A methionine on one of the target's helices sits in the middle of this site, within reach of both main binding helices of an 84-residue minibinder. The target is a 6-pyruvoyl tetrahydropterin synthase/QueD family protein from an uncultured Caudovirales phage. All structures and binding changes here are computed predictions, not observations.

Target sequence: MTRYVSTKLFENYSVAIRQWKAQHSHCQLLHGYALKFKVWFGSNEPDIDNQLDDMNWIVDYGGFKTPPQGNGLKDWMNDKWDHTMLIEKDDPYLDLFQTMQMEGLCKLVVMDKIGAESAARMVYEHFNEVLSKNDAGRCKCIKVECFENDSNSSIYEEI

Starting binder sequence: GRIEFYAQLAALPLRLLLRGEPRARELAIQFARNSVEAAVEEGEDFLSEEEIREVAEEVGVSPDDLREILREGLEAYEEMMRRQ

This is the structural model for those sequences.
């Protein structure tokens, strides 16, 4: 069985992150990463002849721009991952991080679960929420890979 | 870039420390270490004196206090590397 698949790389996201539960490792301390996300797009159309749009694309890469020129996915990616502190909701220092956000230029993203696995899932789910409303739902996100660095990544994907 | 980002994050806890938040120094040093680590990872020079002053002014802290935290961050980075 064959299908069309297209990809886009979203990169250069500076984050500060900690795995406060990781008692046995340096991950319990704050760490800085340059996050990168590779996103795979496919189609909800079962017939391969209906998977491409009128321009013969799975997805228009220029369509991620700020509304009304695009669907705002690039803005959402920047809002979540660009120059942000990623802190788990149960972090015992959460109140201090929230105070830092109120006092300065830092942006806090509170996550239910912390890690590249969860970041990949967040992107996957949000992209599909937005894409389901575009072009009669023809395009979908089928896989997201979140890279903490060049050597380590996590994937959340359609089975 | 990331070097400046983590230096800004290091400067924010200094304001909280001045208002009696003892946990703030620990965080400032951790962010400062992240700034040093970013410079090493990217193969770039660390912040100039002018850049330190600009970060300190933007956040509203003393450049001397920020410089001291960045020095402590460098020491923390070097200690981490020795333990590897």
């Amino acid at each position: 069985m064959t299908r069309y698949v297209s990809t886009k790389l979203f990169e250069n996201y500076s984050v500060a992150i900690r795995q406060w539960k990781a008692q046995h490792s340096h991950c319990q301390l704050l760490h800085g990463y340059a996050l990168k996300f590779k996103v795979w797009f496919g189609s909800n159309e079962p017939d391969i002849d209906n998977q491409l749009d009128d321009m013969n694309w799975i997805v228009d890469y220029g369509g991620f721009k700020t509304p009304p020129q695009g669907n705002g996915l690039k803005d959402w990616m920047n809002d979540k991952w660009d120059h942000t502190m990623l802190i788990e909701k149960d972090d015992p220092y959460l109140d201090l991080f929230q105070t830092m956000q109120m006092e300065g230029l830092c942006k806090l993203v509170v996550m239910d679960k912390i890690g590249a696995e969860s970041a990949a899932r967040m992107v996957y789910e949000h992209f599909n929420e937005v894409l389901s409303k575009n072009d009669a739902g023809r395009c979908k996100c089928i896989k997201v890979e979140c890279f903490e660095n060049d050597s380590n990544s996590s994937i959340y994907e359609e089975i | 870039g990331r070097i400046e980002f983590y230096a800004q994050l290091a400067a924010l806890p200094l304001r909280l420390l001045l208002r009696g938040e003892p946990r703030a120094r620990e965080l400032a040093i951790q962010f400062a270490r992240n700034s040093v680590e970013a410079a090493v990872e990217e193969g770039e020079d660390f912040l100039s004196e002018e850049e330190i002053r600009e970060v300190a002014e933007e956040v509203g802290v003393s450049p001397d206090d920020l410089r001291e935290i960045l020095r402590e961050g460098l020491e923390a980075y070097e200690e981490m590397m020795r333990r590897q």

That methionine is M100. Binder helix 1 runs from the target's strands around V15 and Y33, past M100, to E103, while helix 2 covers target L30, Y93 and L96. Each round makes swaps in the template, meaning the best design so far. Swaps always refer to binder residues.

When you put R2->M and E58->P into the starting binder, predicted affinity falls sharply. In the template, R2 lies against target S14, Y33 and A34, and E58 in helix 3 rests on target L105. The variant has no reliable placement on the target. Proline may disrupt helix 3, but its effect cannot be separated from the loss of the arginine.

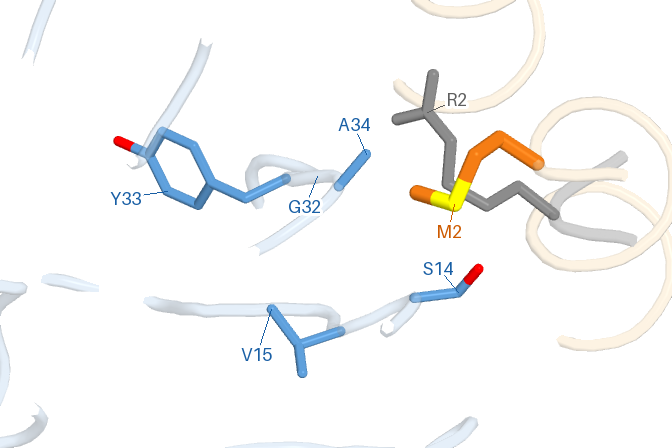
R2->M beside target S14, Y33 and A34, with the old side chain gray, the new one orange and target residues blue. These views use one predicted model apiece and draw its polar contacts as dashes; the text counts only contacts that most of the models share.

I'd call L12->E with E21->A a heavy loser for predicted binding. L12 sits against target G104 and C106, and the loop residue E21 leans on target L96; the new contacts are uncertain. Placing a charge where leucine was packed is a plausible cause, though the loop swap may contribute.

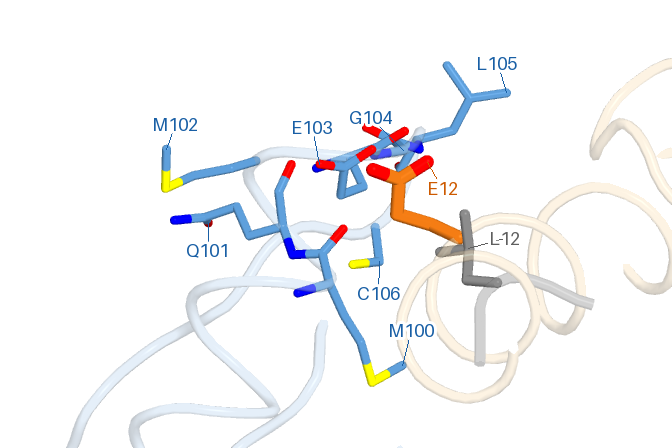
L12->E, overlaid on the template's pose, near target M100, G104 and C106.

The pair R2->M and F5->Y is classed as strongly affinity-reducing in the prediction. F5 fits among target S14, V15, H83 and T84, and no dependable bound arrangement emerges after the swaps. The pocket may lack room for a hydroxyl, but R2->M was also part of an earlier loss.

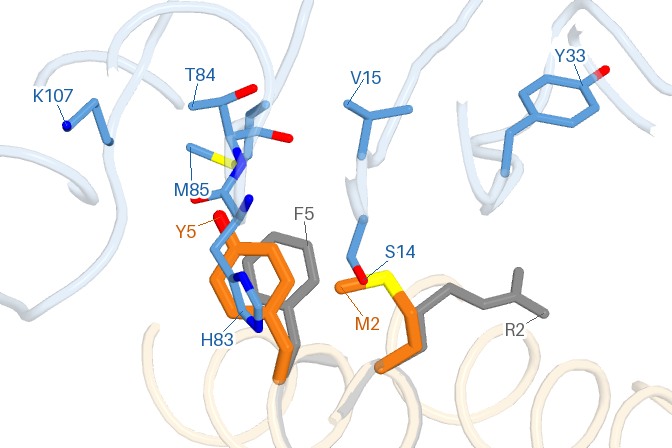
F5->Y and R2->M, overlaid on the template's pose, near target S14, Y33, H83 and T84.

With Y6->L and Q30->F in the binder, computed affinity drops steeply, and the binding geometry becomes uncertain. Y6 hydrogen-bonds to the backbone of target V15 and Y33, and Q30 to that of target L30. Neither replacement side chain can form such bonds, so either swap could account for the loss.

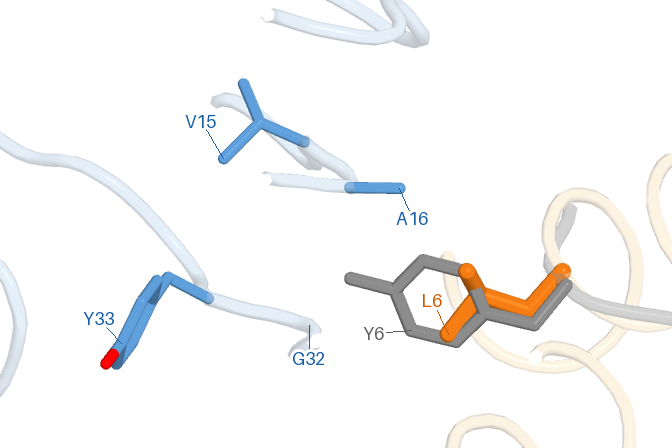
Y6->L, overlaid on the template's pose, near target V15, A16, G32 and Y33.

I'd call L12->I with N34->A a winner for predicted binding. Leucine 12 meets target G104 and C106, whereas isoleucine meets M100, L105 and C106. At position 34, packing against target H31 gives way to a faint touch on G32. The branched isoleucine probably suits this nonpolar patch, although the round isolates neither swap. Both enter the template.

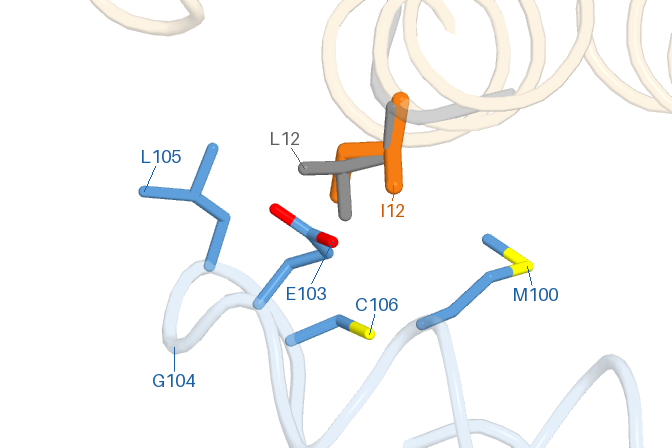
L12->I among target M100, G104, L105 and C106.

For L16->I with A39->S, the predicted class is affinity-enhancing. Leucine 16 now contacts target T99 and E103; isoleucine keeps those and adds L96 and M100. Position 39 has no lasting target contact before or after. Broader hydrophobic packing at 16 is the likelier explanation, but an indirect effect of serine remains possible. Both swaps carry forward.

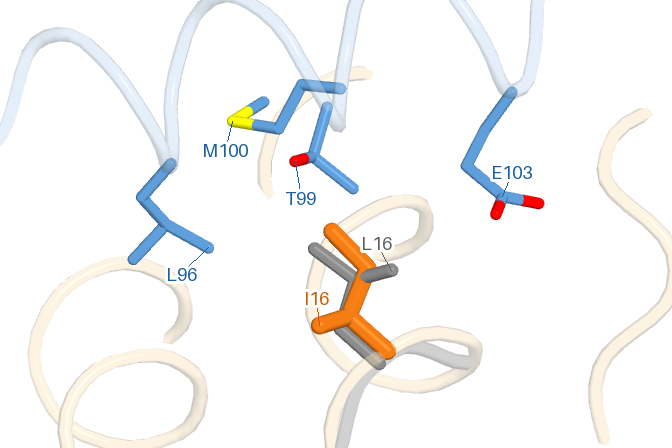
L16->I beside target L96, T99, M100 and E103.

When you introduce F5->Y and A24->L, modelled affinity falls far below the template's. A24 only grazes target L96, and the variant cannot be placed with confidence. Leucine may crowd that spot. F5->Y has now fared badly with different partners, which casts suspicion on the hydroxyl without proving it responsible.

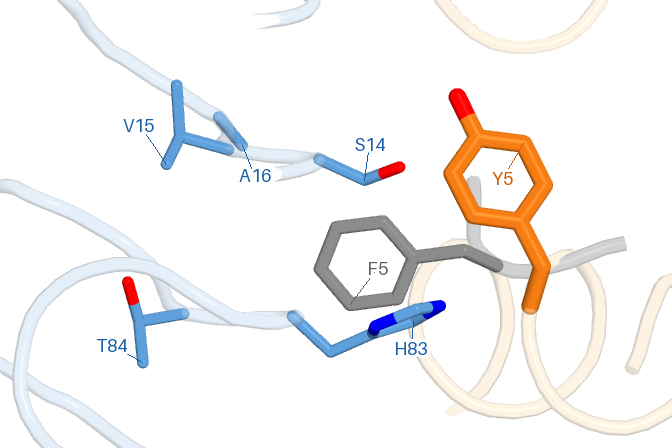
F5->Y, overlaid on the template's pose, near target S14, V15, H83 and T84.

I'd rate R23->Y with Q30->M a major setback for predicted binding. R23 forms a salt bridge with target D95 and lies along Y93 and L96, while Q30 bonds to the target's L30 backbone. The new contacts are unresolved, but tyrosine lacks the charge and methionine lacks the amide those interactions use.

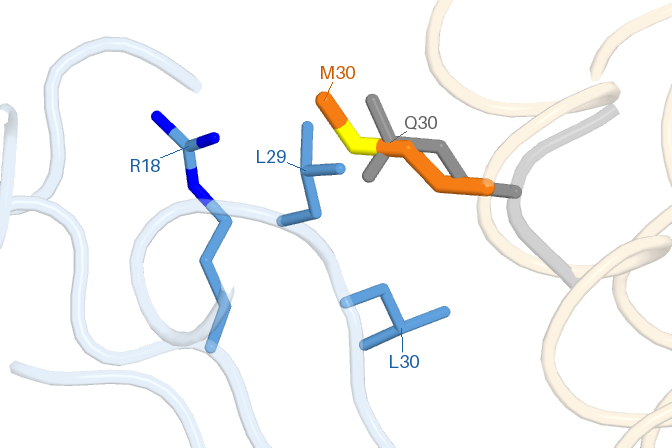
Q30->M beside target R18, L29 and L30.

L9->E, made alone, is classed as strongly reducing predicted affinity. L9 nestles against target M85 and C106, and the glutamate variant finds no convincing bound position. Here the loss belongs to a single swap. The likely reason is the cost of stripping water from a carboxylate to bury it among nonpolar, sulfur-containing side chains.

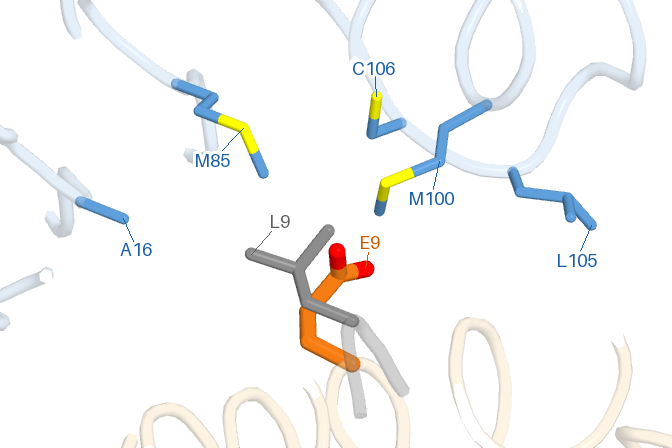
L9->E among target M85, M100 and C106.

Put E21->H and Q30->M into the binder, and expected affinity drops sharply. The template has E21 on target L96 and Q30 against target L29 and L30; the variant's placement is unreliable. Each round that replaces Q30 has lost heavily, suggesting that its backbone hydrogen bond matters, though another swap is always present.

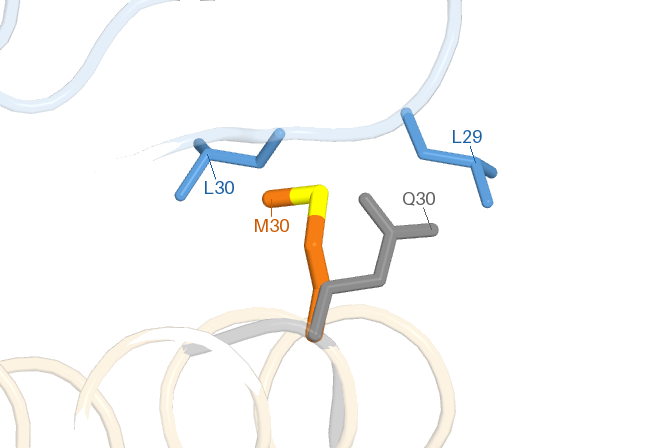
Q30->M, overlaid on the template's pose, near target L29 and L30.

I'd call R19->L with E58->Q a big loser for computed binding. R19 makes a salt bridge with target E103, whereas leucine keeps no steady hold on the target. At 58, packing on target L105 thins to a graze. The missing charge pair seems the more likely cause.

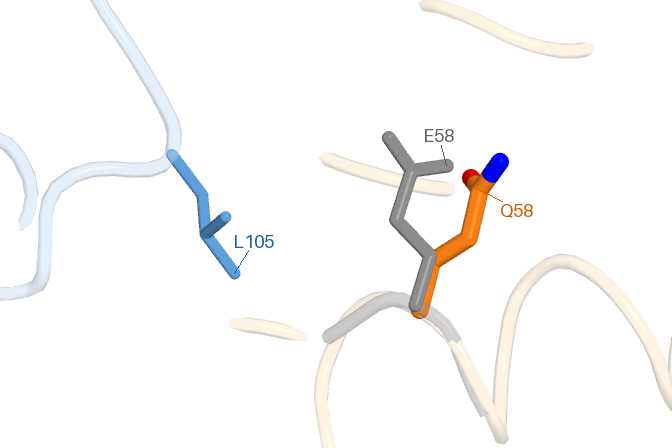
E58->Q beside target L105.

For E26->D, the predicted class is affinity-neutral, so the template stays. The shorter aspartate keeps the hydrogen bond to target Y93 but gives up packing against it, as does binder L27. Meanwhile binder R23 gains a hydrogen bond to the backbone of target P92. These changes may roughly cancel.

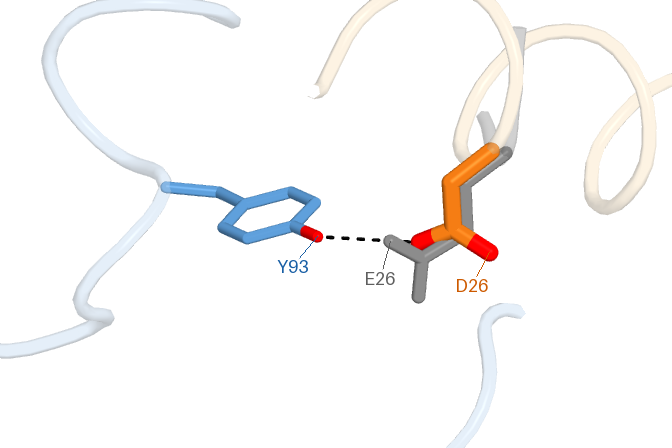
E26->D beside target Y93.

When you put P13->A into the binder, predicted affinity rises. Both residues rest on target M100. With alanine, binder L9 also reaches M100 and binder M80 meets target H26, while binder V59 leaves target L105. Proline cannot donate a helical backbone hydrogen bond, so replacing it may let helix 1 settle more comfortably. The swap joins the template.

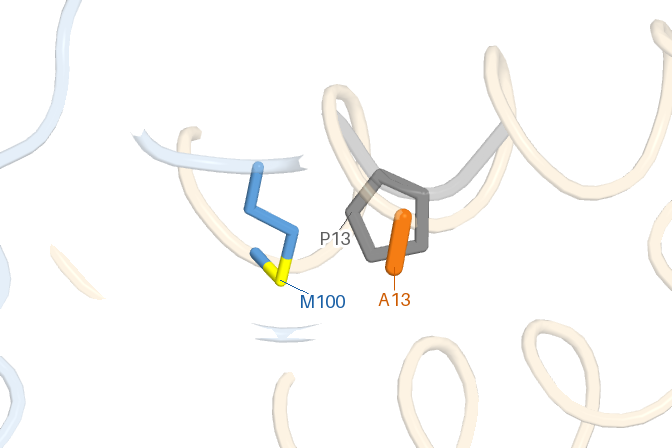
P13->A beside target M100.

I'd count A13->V with F31->L a loser for predicted binding. Valine still touches target M100, but where F31 spans target A16, L30, M85, F97 and M100, leucine reaches only L30. Binder R2, L9 and I12 also lose contact with target Y33, M100 and C106, respectively. An underfilled pocket is the likely problem, though the bulkier valine could also displace helix 1.

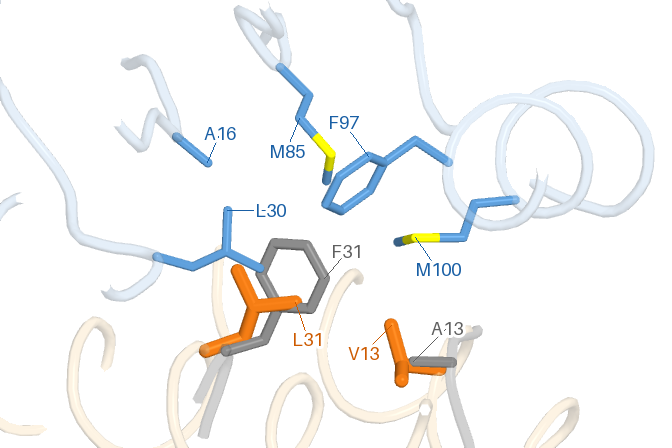
F31->L and A13->V among target A16, L30, M85, F97 and M100.

R2->K with F5->I is classed as strongly affinity-reducing in the prediction. By now R2 also hydrogen-bonds to the backbone of target G32, and F5 still lies between target V15 and H83. The variant yields no trustworthy contacts. Lysine keeps the charge and isoleucine the nonpolar character, so the shape of the guanidinium, the ring or both may matter.

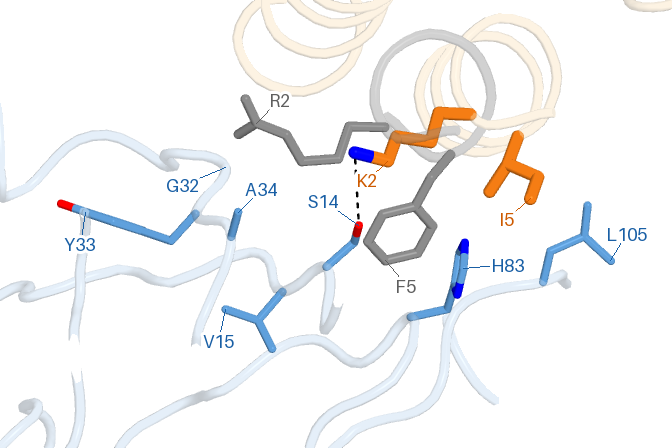
F5->I and R2->K near target S14, V15, G32, Y33 and H83.

With I16->V and E58->Q in the binder, computed affinity holds, and neither swap is kept. Valine retains target T99 and M100 but no longer reaches E103. Position 58 just brushes target L105 either way. This tolerance of E58->Q supports the inference that R19->L drove their earlier joint loss.

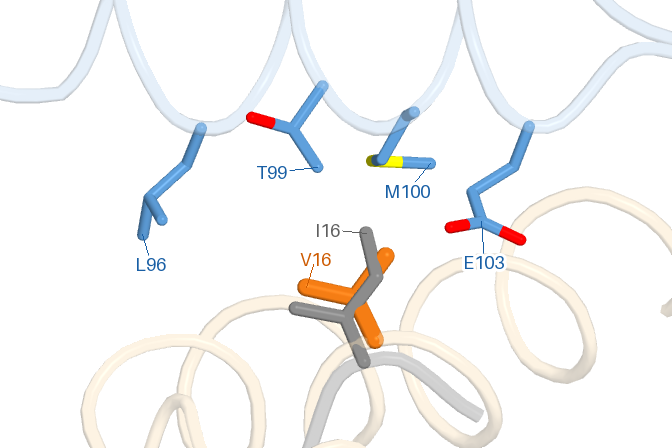
I16->V beside target L96, T99, M100 and E103.

I'd call A13->G with R23->Q a severe loss for predicted binding. Glycine scarcely reaches target M100, and glutamine keeps target Y93 but loses L96 and the D95 salt bridge. Binder I12 and E21 lose target L105 and L96, respectively, and binder E26 loses its hydrogen bond to Y93. A more flexible helix and the missing charge could both contribute.

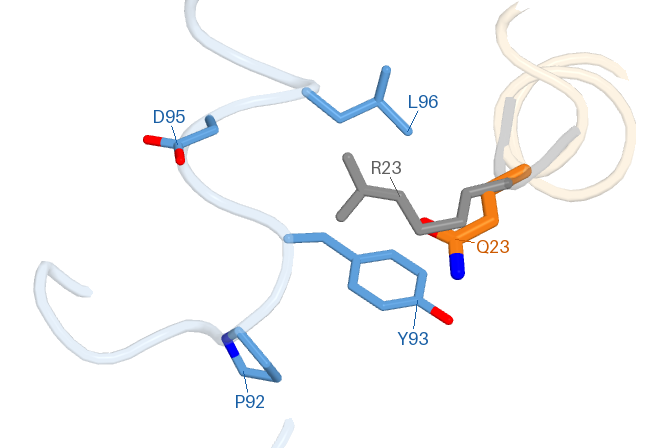
R23->Q beside target P92, Y93, D95 and L96.

E21->Q is classed as neutral for predicted affinity, and the template is unchanged. Glutamate rests on target L96, whereas glutamine only skims it, and binder M80 loses target H26. Both contacts therefore appear to be of minor importance.

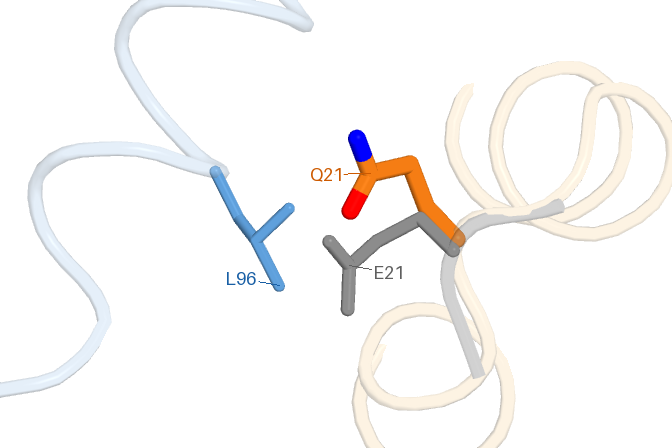
E21->Q beside target L96.

The best design overall carries L12->I, P13->A, L16->I, N34->A and A39->S. Its predicted binding is far better than the starting binder's, and its interface is modelled with confidence.

Final binder sequence: GRIEFYAQLAAIALRILLRGEPRARELAIQFARASVEASVEEGEDFLSEEEIREVAEEVGVSPDDLREILREGLEAYEEMMRRQ

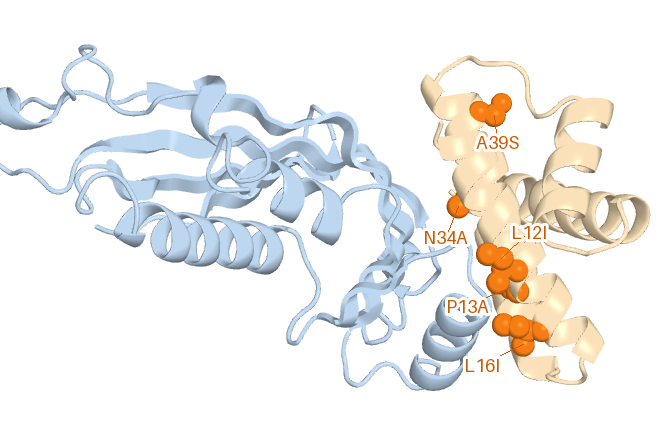
The final complex, with the target pale blue, the binder pale orange and side chains that differ from the start shown as orange spheres.

The predictions favor a binder that surrounds target M100 and M85 with close-fitting nonpolar side chains. That means leucine at binder position 9, isoleucine at 12, alanine rather than proline at 13, isoleucine or valine at 16, and phenylalanine at 31. Only the preferences at 9 and 13 rest on single swaps; the others are inferred from pairs. Against the target's strands, the favored binder keeps R2, the plain aromatic ring of F5 and the hydrogen-bonding Y6.

Around that core, the predictions favor matched polar partners: binder R19 for target E103, binder R23 for target D95, and binder Q30 for the target's L30 backbone. Conservative swaps at binder positions 21, 26 and 58 appear tolerated. The clearest thing to avoid is a negative charge in the hydrophobic patch, at position 9 and probably 12. The paired swaps also argue against replacing the aromatic residues, removing the salt bridges or the hydrogen bonds to the target's backbone, and putting proline or glycine into the helices that meet the target.